A nanobody against 5-carboxymethyl-2-hydroxymuconate isomerase

The target is 5-carboxymethyl-2-hydroxymuconate isomerase from Rhodobacterales, and the binder is a 113-residue nanobody. All structures and binding outcomes here are computed predictions, not measurements.

Target sequence: MPHADLKYSPDLSFDPQAMFTAIEQTILAHDSGSGDCKCRSYPAEASNHTHLLIEISMLTKPHRDEAFTRTLRDAIAAAVKHHLTQSCYISLAITYSDAMYLTDRHDVG

Starting nanobody: EVQLVESGGGVVQPGGSLRLSCVASRITISSDFMAWYRQTPGNQRDWLATISSDGLAFYADSVKGRFTVSRDNAKNTVYLQMNSLRPEDTALYYCRDLRRRYWGQGTLVTVSS

Predicted structure:
Amino acid sequence: MPHADLKYSPDLSFDPQAMFTAIEQTILAHDSGSGDCKCRSYPAEASNHTHLLIEISMLTKPHRDEAFTRTLRDAIAAAVKHHLTQSCYISLAITYSDAMYLTDRHDVG
Amino acid sequence: EVQLVESGGGVVQPGGSLRLSCVASRITISSDFMAWYRQTPGNQRDWLATISSDGLAFYADSVKGRFTVSRDNAKNTVYLQMNSLRPEDTALYYCRDLRRRYWGQGTLVTVSS
Repeated sequence: MPHADLKYSPDLSFDPQAMFTAIEQTILAHDSGSGDCKCRSYPAEASNHTHLLIEISMLTKPHRDEAFTRTLRDAIAAAVKHHLTQSCYISLAITYSDAMYLTDRHDVG
Repeated sequence: EVQLVESGGGVVQPGGSLRLSCVASRITISSDFMAWYRQTPGNQRDWLATISSDGLAFYADSVKGRFTVSRDNAKNTVYLQMNSLRPEDTALYYCRDLRRRYWGQGTLVTVSS
């Protein structure tokens, strides 16, 4: 289950739902078996520089090697930049979970 | 049943052009990102291009500058214009609705002298 955290300086303005859609559908383009991506945005209370940090976490799978990750990273970065109308720094990290990661669904009937 | 139907494949000489179409039925694709892939026997499907719901296009390096993805939401259709075709472009070509995770059945493109 992918997650995306968007941490950004408070002087950036973007449509978060459009950004989340772009990230999720880009992951699906490159990884057809991926689940839905849970996305969140976090405006910083205080920051220096104008910046967006995107942290994406995904399950470890054999096909998610270095070549796959480089391609996905670059595709997400390109998609995200189309939703940014202000000059800013952008950093994007993709990490893979280890065996201690739990993903589950809690249902309240 | 929901269907994505690719068409426009065929045999073409190197340097030639083809335009592929992908028509959706029983769903409206206007709000979805759509993508094109190709597959050779024994290999995984390779991503080629993605087009966002508002028409923004992204391309794999192997096809950038030669292929153009576009959409006509009124016709519920996505296109792939393929120019400067090479023998290595020979493959079965698929479109996909990314949000719904649907695949078409494919259309064959053969590039040979």

Numbering is sequential along each chain, not by an antibody scheme. The nanobody starts out lying across a target helix. Its Phe33 in CDR1, Leu98 and Arg99 in CDR3, and framework Tyr37 and Trp47 cover the target from Ala22 to His30. Arg96 and Arg101 in CDR3 reach the following target loop, Ser32 to Asp36, while Leu56 and Phe58 in CDR2 meet a second helix at Ala78, Ala79 and His82. Each candidate is built from, and compared with, the best design so far, called the parent.

The first candidate changes Arg99 to Lys, where the arginine rests against target Gln25. Once this mutation is made, the predicted interaction is undermined. No reliable pose emerges. Lysine keeps the charge, so arginine's flat guanidinium group may matter in this parent.

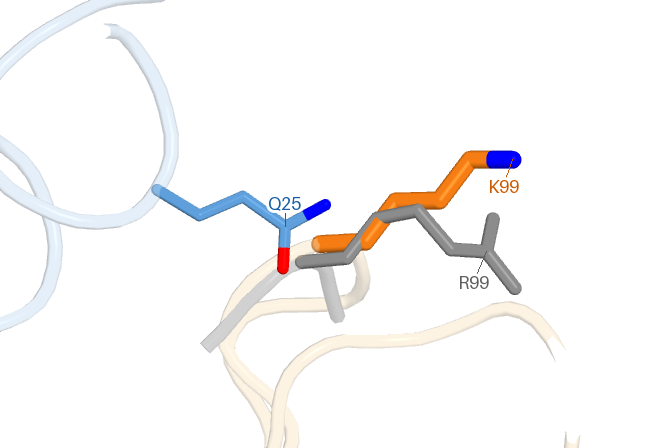
Arg99 to Lys beside target Gln25, with the old side chain gray, the new one orange and target residues blue. Only one of the repeated predictions is pictured each time, with dashes for its possible hydrogen bonds; some don't hold up in repeat predictions, and the text doesn't count them.

Next is Leu98 to Asp. The leucine nestles among target Gln25, Leu28 and Ala29. Here is the call: predicted binding is sharply down. The model cannot place the nanobody with confidence, probably because a carboxylate is costly to bury against a mostly nonpolar patch.

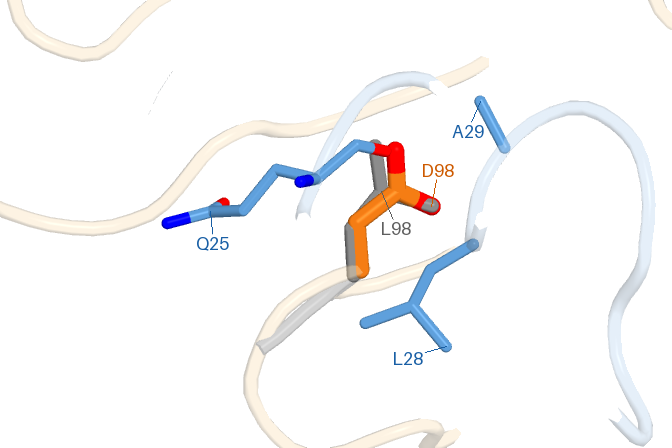
Leu98 to Asp, overlaid on the parent's pose, with target Gln25, Leu28 and Ala29.

Arg96 to His replaces a side chain that touches target Ser32 and hydrogen-bonds to the backbone of target Leu28 and Ser32. The effect on predicted binding, judged against the parent, is a large reduction. The pose becomes uncertain. Histidine is shorter and mostly neutral, and likely cannot reach the same backbone.

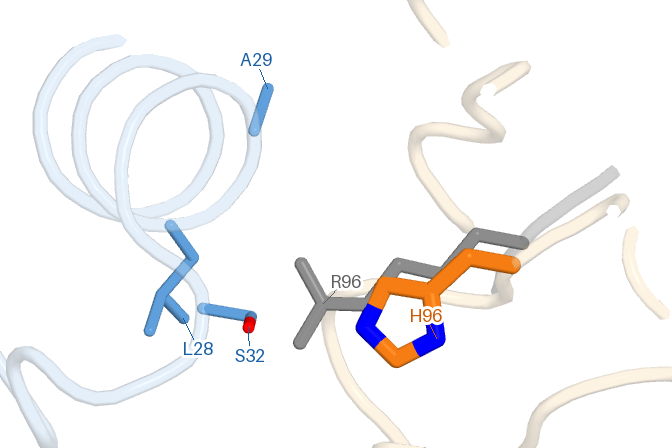
Arg96 to His near target Leu28, Ala29 and Ser32.

Phe58 to Arg exchanges the ring lying on target Ala78 and Ala79. With this mutation, the modelled interaction is badly weakened, and no dependable pose is found. Alanine methyl groups suit a flat hydrophobic partner and presumably offer a charged group little.

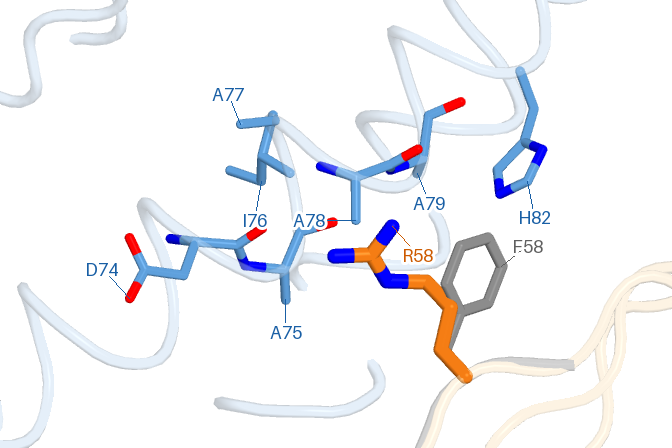
Phe58 to Arg, overlaid on the parent's pose, near target Ala78, Ala79 and His82.

Leu56 to His alters the CDR2 contact with target His82. The call is that predicted binding falls steeply. The placement is unresolved, and the target's ring may prefer an aliphatic neighbour to another polar ring.

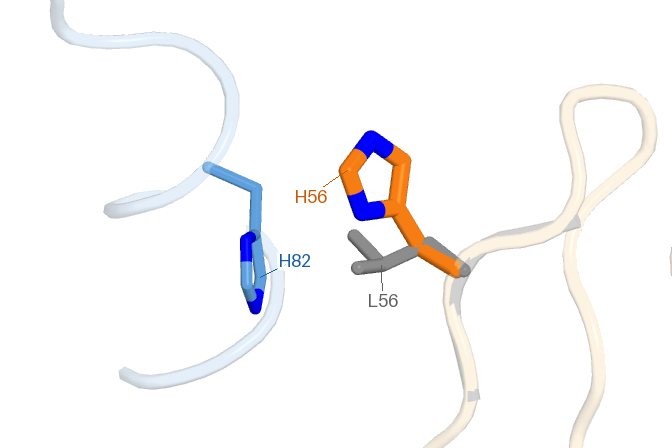
Leu56 to His, overlaid on the parent's pose, beside target His82.

Arg99 to Gln returns to the position against target Gln25. Its effect on computed binding is a large reduction, without a trustworthy pose. Glutamine does worse than lysine, which suggests that length or positive charge counts here.

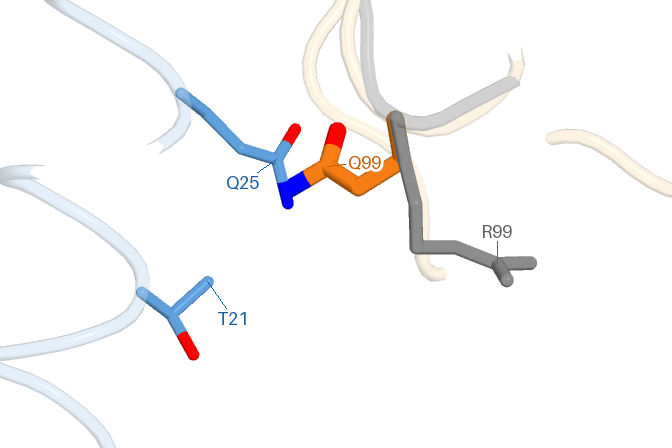
Arg99 to Gln, overlaid on the parent's pose, with target Thr21 and Gln25.

The next candidate combines Phe58 to His, Arg99 to Thr and Arg101 to Leu. Phe58 covers target Ala78 and Ala79, and Arg99 meets target Gln25. Arg101 touches target Leu28, hydrogen-bonds to the Ser34 backbone and forms a salt bridge with Asp36. Once these are made, the predicted interaction is severely undermined. No clear pose remains. Leucine cannot form the salt bridge, but the mutations' shares of the loss cannot be separated.

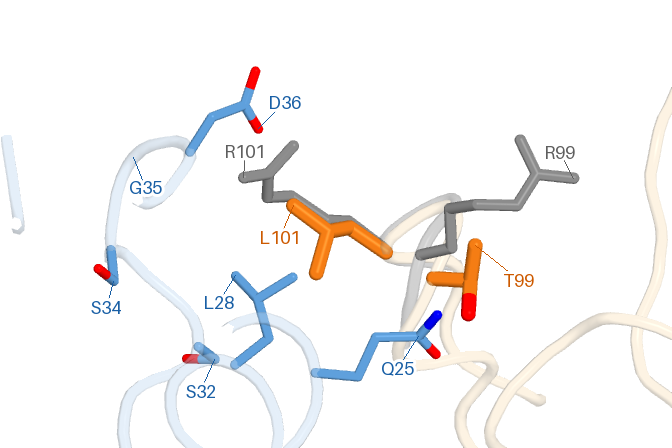
Arg101 to Leu and Arg99 to Thr, overlaid on the parent's pose, with target Gln25, Leu28, Ser34 and Asp36.

Arg101 to Gly removes the side chain that meets target Leu28, Ser34 and Asp36. Here the call is that predicted binding is far lower. The model settles on no pose. This mutation stands alone and points to the arginine as an anchor, though glycine may also loosen CDR3.

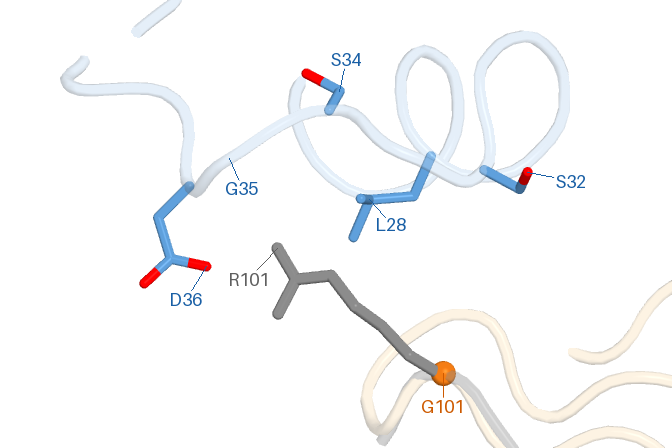
Arg101 to Gly, overlaid on the parent's pose, with target Leu28, Ser34 and Asp36.

Ser31 to Asn comes together with Arg99 to Ser and Arg101 to Gly. Ser31 in CDR1 has no lasting target contact, while the arginines meet target Gln25 and the loop around Asp36. The effect on predicted binding is a large reduction, with the pose in doubt. Glycine at 101 is damaging by itself, so little can be learned about the other mutations.

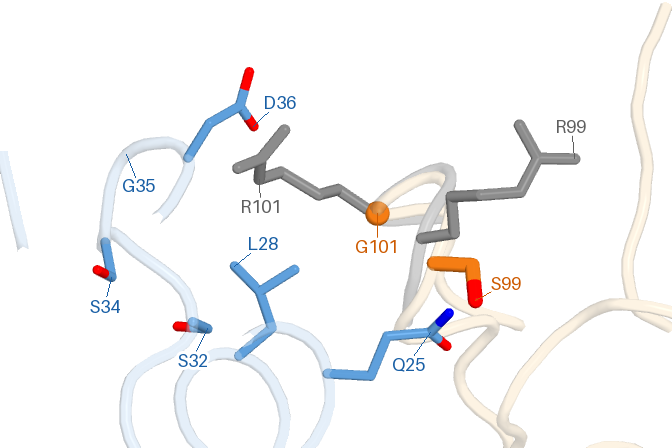
Arg101 to Gly and Arg99 to Ser, overlaid on the parent's pose, with target Gln25, Ser34 and Asp36.

Leu56 to Ile, Arg99 to Phe and Arg101 to Val change the residues facing target His82, Gln25 and Asp36, respectively. With all three made, the modelled interaction is much weaker. The nanobody has no credible placement. Trading both arginines for hydrophobic residues is a plausible cause, though no mutation is isolated.

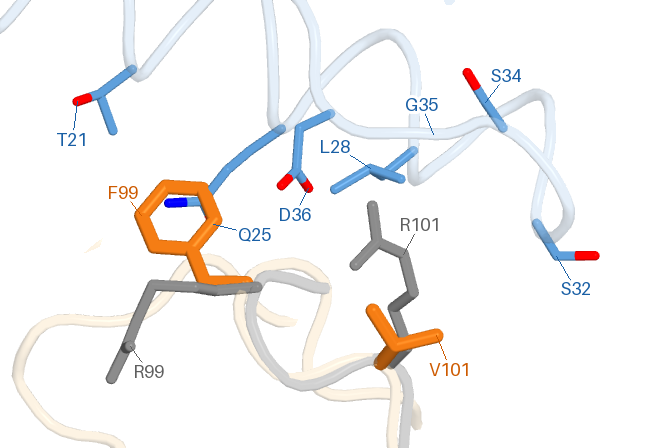
Arg101 to Val and Arg99 to Phe, overlaid on the parent's pose, with target Gln25, Leu28 and Asp36.

Another candidate joins Phe33 to Met, Leu56 to Ile and Leu98 to His. Phe33 lies on target Ala22 and Gln25, its own backbone hydrogen-bonding to Gln25. Leu56 meets target His82, and Leu98 sits among target Gln25, Leu28 and Ala29. The call is that predicted binding is heavily down. The pose is again uncertain. Losing the ring at 33 or adding polarity at 98 could each spoil the fit to the helix.

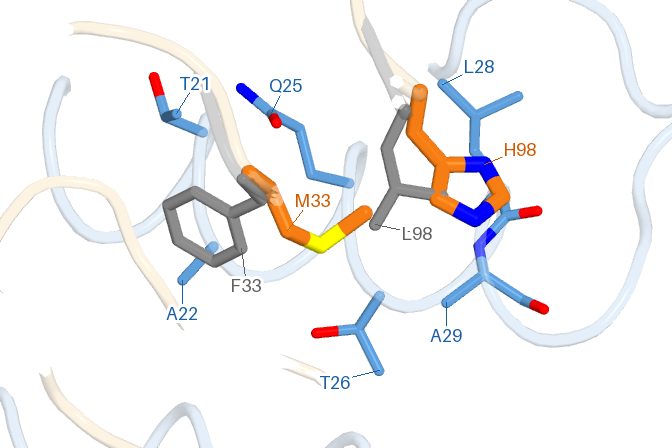
Leu98 to His and Phe33 to Met, overlaid on the parent's pose, with target Ala22, Gln25, Leu28 and Ala29.

Leu98 to Asn puts an amide of similar size where leucine meets target Gln25, Leu28 and Ala29. The effect on expected binding is a large reduction, and no firm pose results. Since neutral asparagine suffers as aspartate does, charge alone seems not to be the problem, and leucine's nonpolar surface is probably needed.

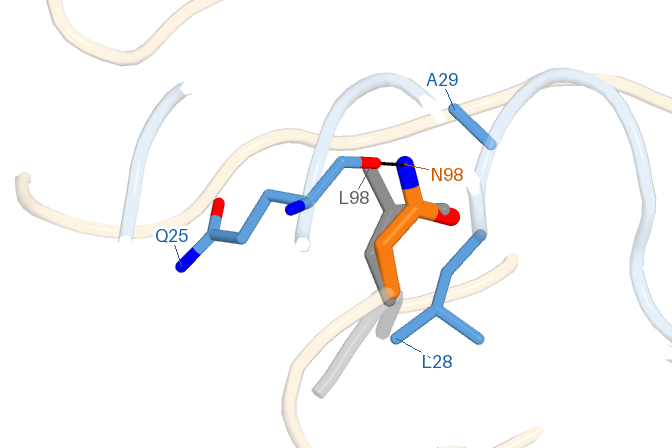
Leu98 to Asn among target Gln25, Leu28 and Ala29.

Arg96 to Tyr revisits the residue bonded to the backbone of target Leu28 and Ser32. Once it is made, the predicted interaction is greatly undermined. The model gives no reliable arrangement. Like histidine, this rigid ring probably cannot imitate a flexible arginine with its spread of hydrogen-bond donors.

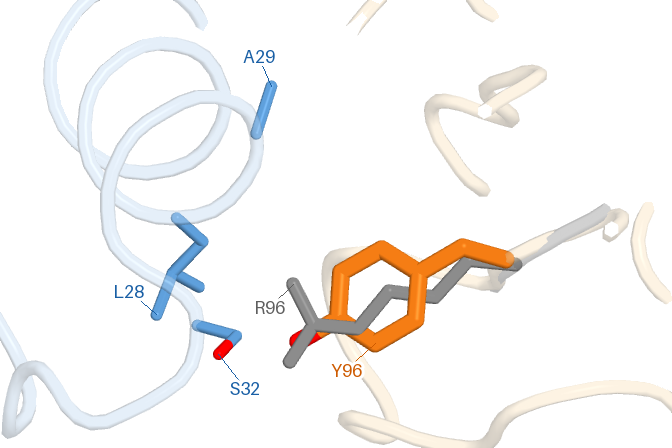
Arg96 to Tyr, overlaid on the parent's pose, with target Leu28, Ala29 and Ser32.

Leu56 to Gln changes the side chain resting on target His82. The call is that computed binding drops sharply, with the pose unsettled. Together with the histidine result, this suggests that the position wants a nonpolar side chain.

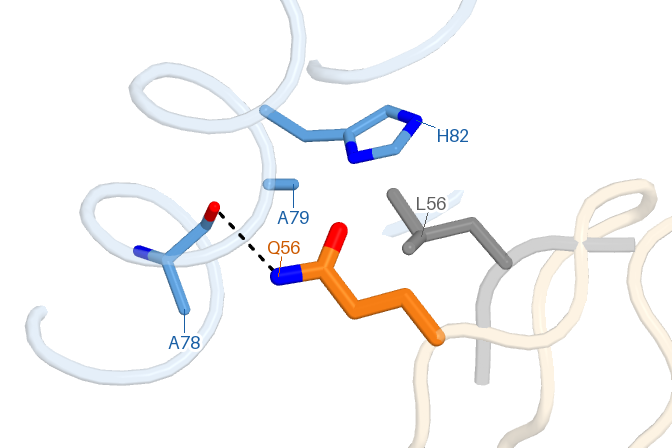
Leu56 to Gln near target Ala78, Ala79 and His82.

Asp32 to Thr, Leu56 to Ile and Arg99 to Lys come as a set. The nanobody's Asp32 only grazes target Gln25, Leu56 meets target His82, and Arg99 leans on Gln25. The effect on predicted binding is an improvement, and this candidate becomes the parent. Ile56 keeps the His82 contact, while Thr32 and Lys99 just brush Gln25. Arg96 now rests against target Leu28 but loses its hydrogen bond to that backbone. These shifts do not explain the gain. Lys99 alone is unfavorable, so its effect may depend on context or be outweighed, and neither Thr32 nor Ile56 is tested alone.

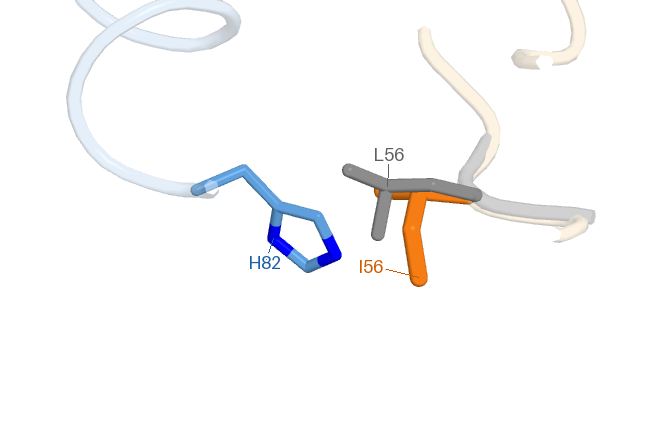
Leu56 to Ile beside target His82.

On the new parent, Leu98 to Phe enlarges the residue among target Gln25, Leu28 and Ala29. With this mutation, the modelled interaction is strongly undermined and no convincing pose is found. Hydrophobicity is evidently not enough, and the ring may be too bulky for the space that leucine fills.

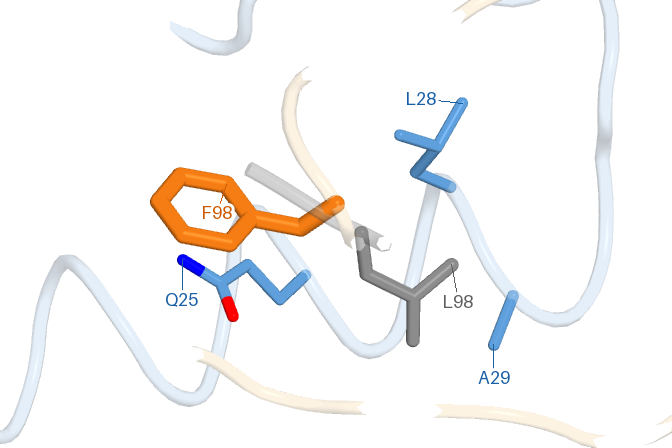
Leu98 to Phe, overlaid on the parent's pose, with target Gln25, Leu28 and Ala29.

Thr50 to Arg changes a CDR2 residue in only faint contact with target Ala29. Here is the call: predicted binding is far down. The placement becomes unreliable. A long, charged side chain probably crowds the helix, so a light contact need not mean spare room.

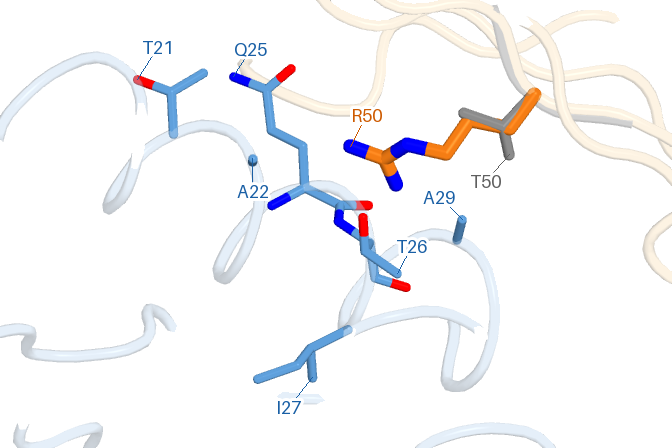
Thr50 to Arg, overlaid on the parent's pose, near target Gln25, Thr26 and Ala29.

Phe33 to Tyr adds a hydroxyl to a ring that, in this parent, covers target Thr21, Ala22 and Gln25. The effect on predicted binding is a large improvement, and the mutation is kept. Tyr33 touches the same residues and retains the hydrogen bond from its backbone to Gln25. The hydroxyl may suit the partly polar surroundings, but no new contact accounts for the gain.

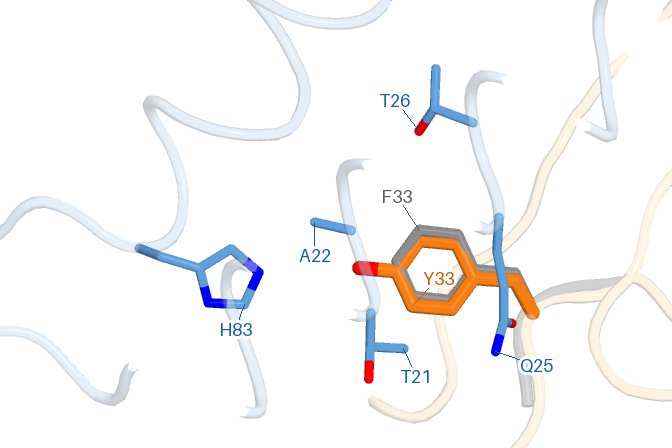
Phe33 to Tyr with target Thr21, Ala22, Gln25, Thr26 and His83.

This candidate is the best overall, carrying Asp32 to Thr, Phe33 to Tyr, Leu56 to Ile and Arg99 to Lys. It is predicted to bind far better than the start, with moderate confidence in the interface.

Final nanobody: EVQLVESGGGVVQPGGSLRLSCVASRITISSTYMAWYRQTPGNQRDWLATISSDGIAFYADSVKGRFTVSRDNAKNTVYLQMNSLRPEDTALYYCRDLKRRYWGQGTLVTVSS

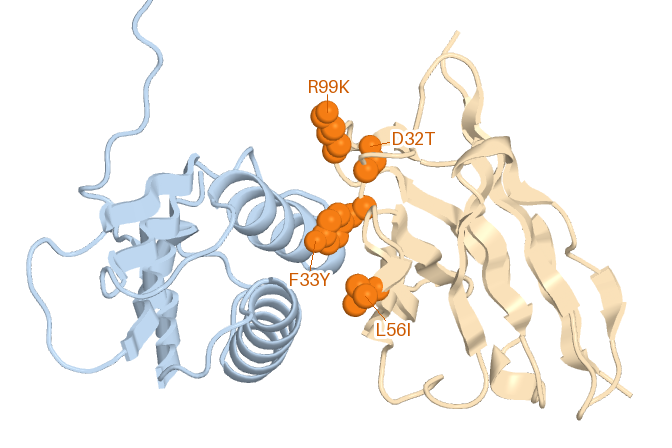
The final complex, with the target pale blue, the nanobody pale orange and the side chains that differ from the start as orange spheres.

Against this target, the predictions favor close, largely nonpolar cover of the helix from Thr21 to His30. That means an aromatic ring at nanobody position 33, with tyrosine preferred to phenylalanine, and leucine at 98. Framework Tyr37, hydrogen-bonded to the target's Ala29 backbone, and Trp47, against target Ala29 and His30, complete the cover but are never varied. On the second helix, they favor an aliphatic residue at 56 against target His82, and phenylalanine at 58 over target Ala78, Ala79 and His82. At the target loop, they favor arginines at 96 and 101, the former bonding to the Ser32 backbone, the latter to the Ser34 and Gly35 backbone and to Asp36.

The predictions argue against polar residues at 56 and 98, a ring at 96 or 98, arginine at 50 or 58, and losing Arg101. Position 99 depends on context, with lysine favored only in the company of Thr32 and Ile56.